The target is a bacterial Hfq-related domain-containing protein. Its binding site is made mostly of β-strands and the loops between them.

Target sequence: MNDLKGPSLSEIKQFIKDKIWVDFHTVNDKVFKGQIIWFDDSAFHINLENGQAITILRIAIVYYGKSQS

Starting binder, an 84-residue miniprotein: MRIIDAELKTLPGARARLIVFDDGRGRFEFDLDGRPLTIRARLIGGVPVFQAVNASDEEMQRNPKHFIEAMEFMARVYAELRRQ

All structures and binding effects here are computed, not measured, and may be mistaken. Each variant is made from, and compared with, the best design so far, called the incumbent.

## Leucine at 71

What does M71->L do in the binder's helix? Predicted binding is much weaker. M71 packs against target T55, whereas the variant has no reliable docked structure. Leucine is also hydrophobic, so methionine's reach and flexibility may be what matters.

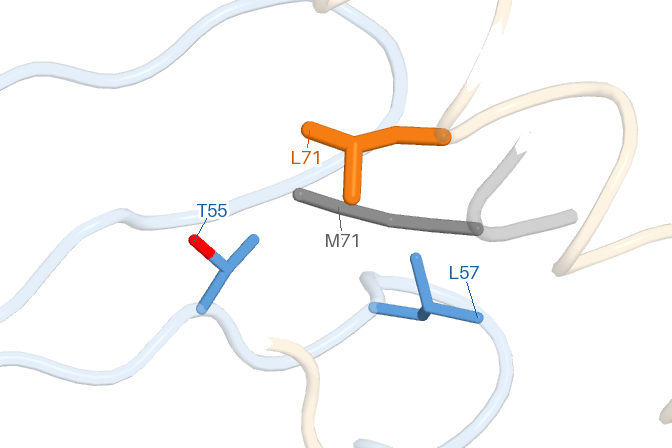
M71->L beside target T55 and L57, with the old side chain gray, the new one orange and target residues blue. These views use one predicted model apiece and draw its polar contacts as dashes; the text follows the consensus of the predictions, so the two can differ.

## Lysine at 49

How does V49->K fare in the binder's interface strand? The calculation strongly disfavors it. V49 rests on target F32 and I54, and with lysine the model cannot place the binder confidently. Burying a charge against these nonpolar side chains is probably costly.

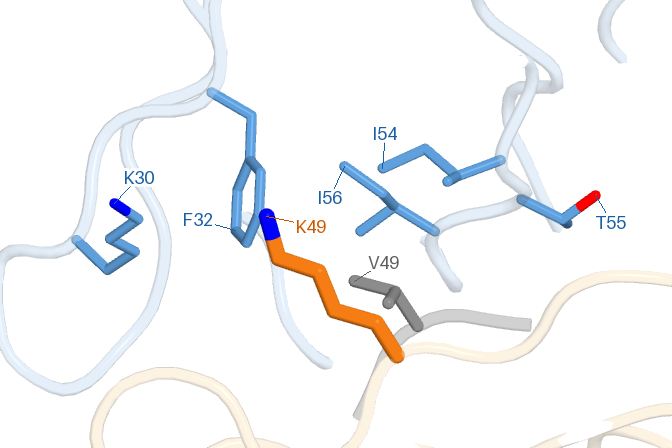
V49->K, laid onto the incumbent's pose, near target K30, F32 and I54.

## Positions 71 and 75

What happens when the helix takes M71->N and A75->L? Predicted affinity falls sharply. M71 lies on target T55 and A75 only grazes target L57, but the variant yields no trustworthy complex. Given the earlier leucine result at 71, losing methionine may be enough, leaving the effect of L75 unknown.

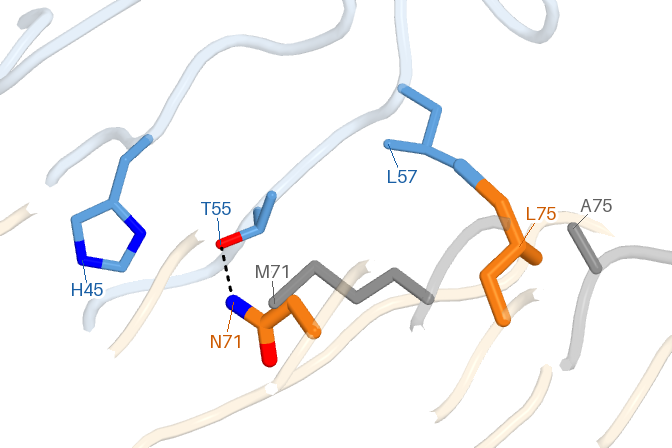
M71->N and A75->L with target H45, T55 and L57.

## Leucine at 57

What follows from D57->L in the helix? By the model, the variant is far less likely to bind. D57 packs against target I37 and H45 and hydrogen-bonds to that histidine. Leucine is similar in size but cannot make the bond, which may explain why no convincing pose emerges.

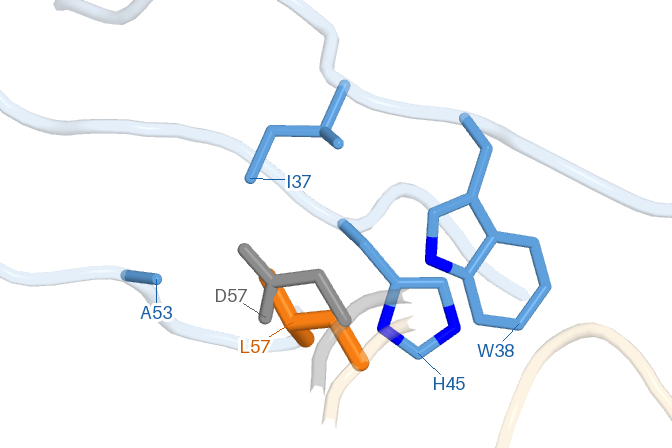
D57->L with target I37, W38 and H45.

## Positions 64 and 68

How do the helix mutations P64->A and I68->T fare together? Predicted binding is stronger, and this variant becomes the incumbent. Alanine keeps proline's contact with target W38. I68 only skims target W38, D40, S42 and A43, while T68 settles against S42. Alanine may steady the helix, and threonine may suit the polar surroundings, but their effects cannot be separated.

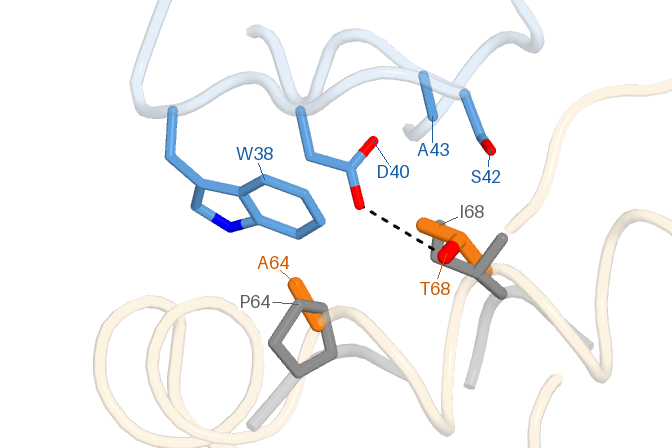
P64->A and I68->T with target W38, D40, S42 and A43.

## Isoleucine at 50

What is the effect of F50->I in the strand? Predicted affinity drops steeply. F50 pairs backbone to backbone with target T55 and lays its ring on target T55 and L57. The isoleucine variant has no dependable pose. Its backbone could in principle make the same bond, so the missing ring is the likelier cause.

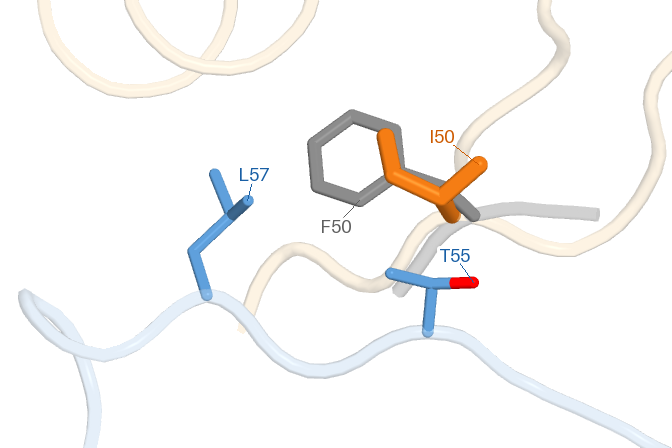
F50->I with target T55 and L57.

## Glutamate at 61

How does the helix mutation Q61->E compare? The calculation favors it, and it is carried forward. Both side chains pack against target W38. They are nearly the same shape and differ in charge, but the contacts do not explain the gain.

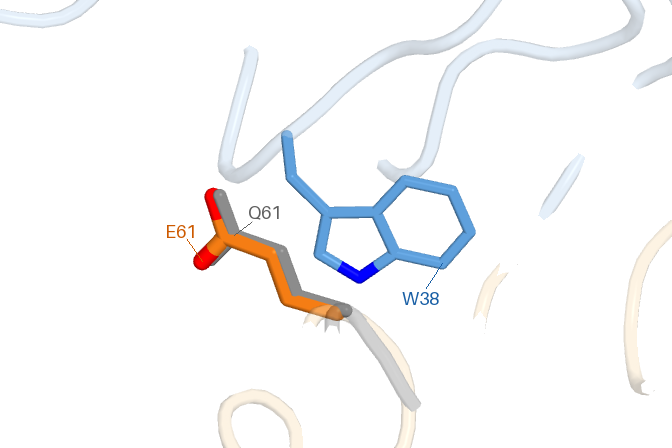
Q61->E beside target W38.

## Positions 44, 45 and 60

What comes of I44->E in a strand, G45->D in the adjoining loop and M60->Q in the helix? Predicted affinity rises, and all three join the incumbent. E44 still packs on target F32 and adds a salt bridge to target K30. D45 keeps glycine's backbone hydrogen bond to target N28, and also packs and forms a salt bridge with K30. Q60 retains methionine's contact with target W38 but loses target H45. Charge pairing is a plausible source of the gain, though no mutation is tested alone.

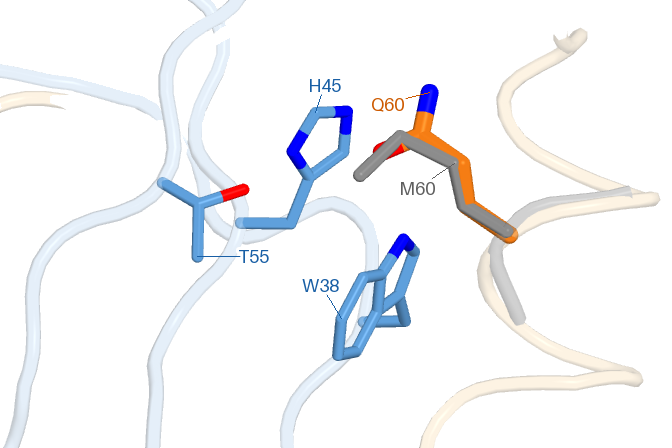
M60->Q with target W38, H45 and T55.

## Glutamate at 47

What does V47->E do in the strand? The variant is much less likely to bind, by the model. V47 nestles among target T26, V27, K30 and F32. Glutamate keeps T26 and F32 and hydrogen-bonds to target N28, but loses V27 and K30. The backbone bond to N28 also shifts from binder D45 to G46. Even with a lysine nearby, this spot appears to need a compact nonpolar group.

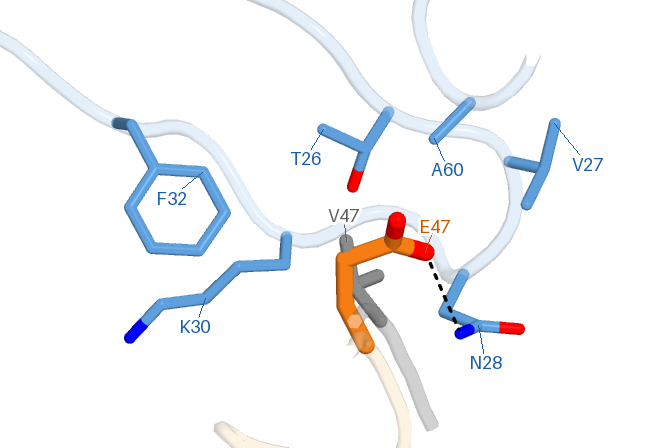
V47->E with target T26, V27, N28, K30 and F32.

## Serine at 64

How does A64->S fare in the helix? Predicted binding is essentially unchanged, so A64 stays. Serine keeps the contact with target W38 and adds packing and a hydrogen bond to target D40, while binder T68 picks up target S42. The new bond may only repay the cost of taking polar groups out of water.

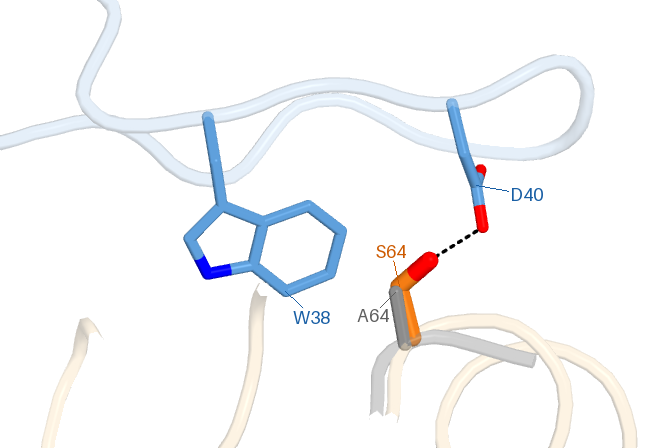
A64->S with target W38 and D40.

## Positions 61 and 68

What happens with E61->R and T68->I in the helix? Predicted binding is weaker. R61 stays on target W38 and hydrogen-bonds to the backbone of target I37, and binder D57 gains a backbone bond to W38. In the current incumbent, T68 packs on target W38 and D40 and hydrogen-bonds to D40; isoleucine keeps only W38. Binder E72 also loses its packing on target S42. The lost hydroxyl or the charge reversal could be responsible.

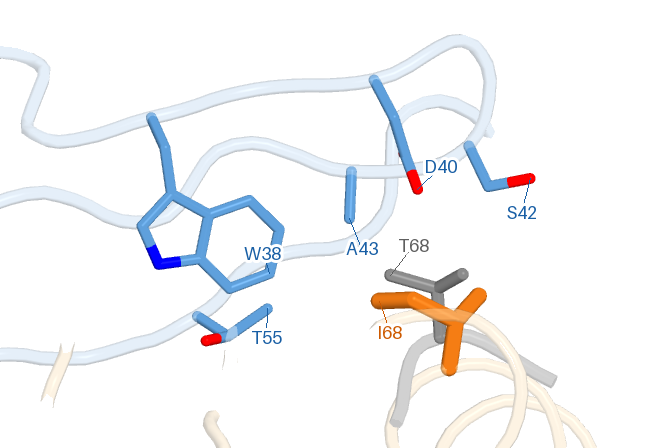
T68->I with target W38, D40 and S42.

## Positions 42, 60 and 72

How does R42->K in a strand fare alongside Q60->L and E72->Y in the helix? This combination is heavily disfavored by the calculation. R42 by now only brushes target Q52 and I54, and lysine makes no lasting contact. L60 stays on target W38. Like glutamate, Y72 packs on target S42 and L57, but it hydrogen-bonds to the backbone of S42 and also reaches target I59. Binder Q51 gains a bond to target Q52, and binder T68 trades packing on target D40 for S42. These changes do not clearly explain so large a loss.

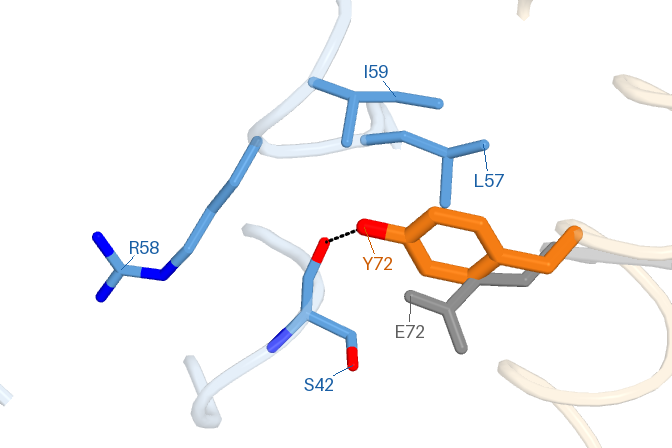
E72->Y with target S42, L57 and I59.

## Positions 57, 61 and 68

What do D57->E, E61->D and T68->S do to the helix's fit? Predicted affinity falls a long way. E57 still bonds to target H45 but leaves target I37, and D61 remains on target W38. S68 keeps the bond to target D40 without threonine's packing on W38 and D40. Binder Q60 loses W38, and binder E72 loses target L57. Charges and hydrogen bonds survive, so poorer packing is the likely problem.

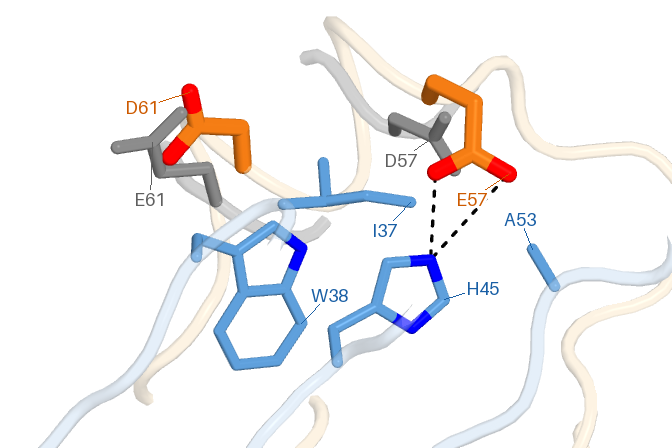
D57->E and E61->D with target I37, W38 and H45.

## Positions 46 and 50

What results from G46->L in the loop with F50->H in the strand? Predicted binding is far weaker. G46 hardly meets target N28, F50 covers target T55 and L57, and the variant cannot be docked with confidence. Histidine may be too polar to replace phenylalanine, or leucine may strain a turn that relies on glycine.

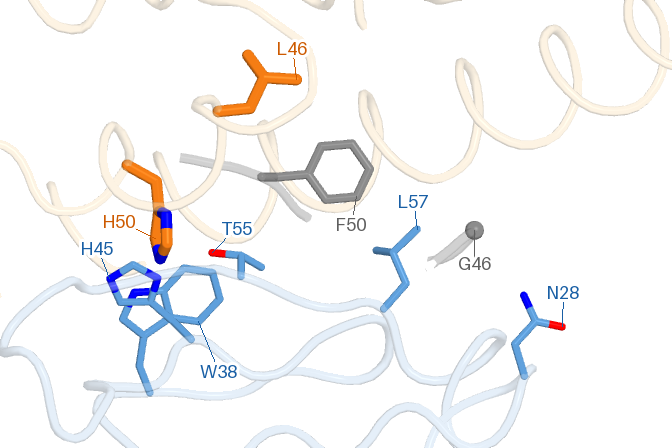
G46->L and F50->H, laid onto the incumbent's pose, with target N28, T55 and L57.

## Positions 58 and 61

How do E58->D and E61->Q compare in the helix? Predicted affinity holds about level, and the incumbent stands. Neither residue at 58 keeps hold of the target, and Q61 packs on target W38 as glutamate does. Since this undoes an earlier favored mutation at no clear cost, glutamate's advantage may be modest or depend on its neighbors.

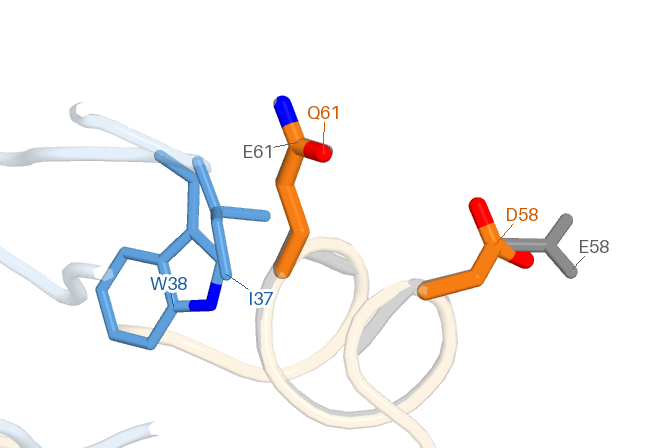
E58->D and E61->Q with target I37 and W38.

## Arginine at 65

What does K65->R do in the helix? The calculation has no real preference, so K65 remains. Both side chains are positively charged and only graze target D40, which suggests that the swap matters little at the rim of the interface.

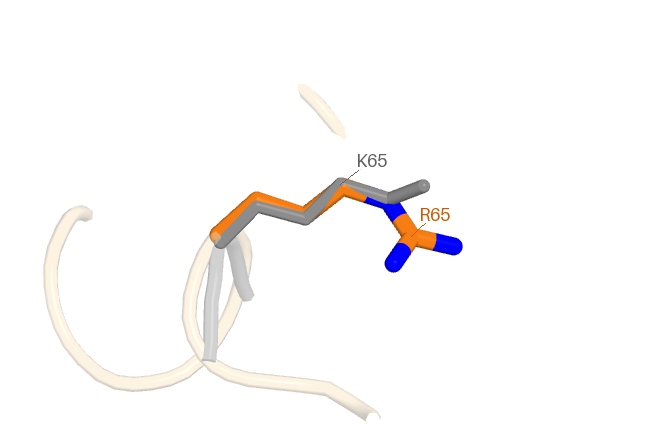
K65->R, with no target residue close enough to be drawn.

## Positions 51, 60 and 61

How does Q51->E in the strand fare with Q60->Y and E61->R in the helix? The model rates this variant far less likely to bind. Q51 hydrogen-bonds to the backbone of target A53 and packs on target I54, while E51, lacking an amide donor, just skims target Q52 and A53. Y60 and R61 stay on target W38, and Y60 adds target H45. Binder T68 and M71 gain target S42 and L57, respectively. However, binder D57 loses target I37 and its bond to H45, and binder A64 leaves W38. Tyrosine's bulk may displace the helix, but the blame cannot be assigned to one mutation.

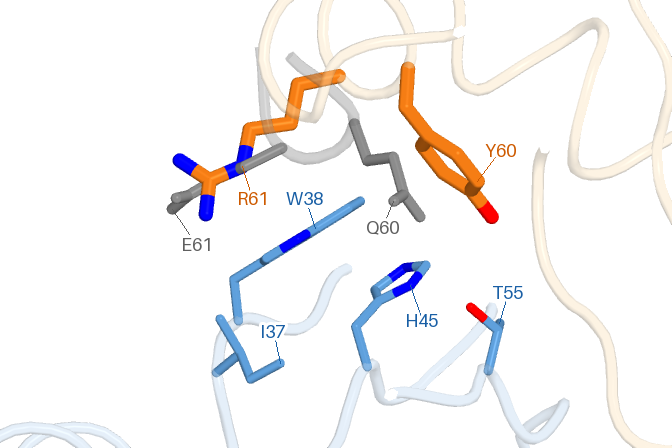
Q60->Y and E61->R with target I37, W38 and H45.

## What the predictions favor

The best design carries I44->E, G45->D, M60->Q, Q61->E, P64->A and I68->T. Its predicted binding is much stronger than the starting binder's, and its interface is modelled with confidence.

Final sequence: MRIIDAELKTLPGARARLIVFDDGRGRFEFDLDGRPLTIRARLEDGVPVFQAVNASDEEQERNAKHFTEAMEFMARVYAELRRQ

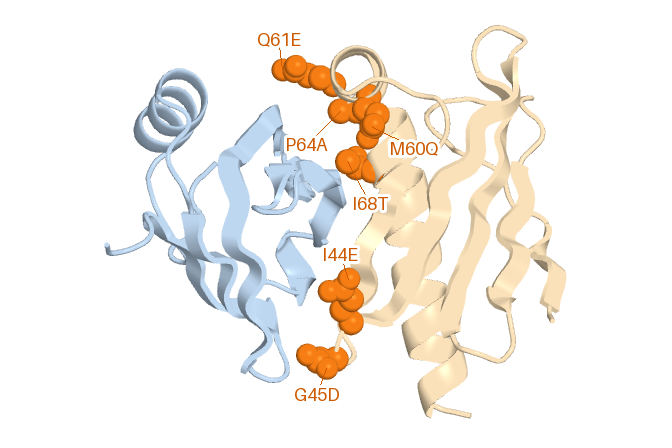
The final complex, with the target pale blue, the binder pale orange and side chains that differ from the start as orange spheres.

Along the binder's strand, the predictions favor compact nonpolar residues at 47 and 49 around target F32, and phenylalanine at 50 over target T55 and L57. Q51 supplies an amide for the backbone of target A53. Acidic residues at 44 and 45 pair with target K30, though their support comes from a combined variant.

Along the helix, the predictions favor aspartate at 57 for target H45 and methionine at 71 for target T55. Target W38 is covered by Q60, E61, a small residue at 64 and T68, whose hydroxyl meets target D40. Binder E72 contacts target S42 and L57, while 58 and 65 appear to tolerate conservative swaps.

The changes to avoid are charges at 47 or 49 and replacements of F50, D57 or M71, even by residues that look similar. An added hydrogen bond or contact does not by itself improve predicted binding, especially when existing packing is lost.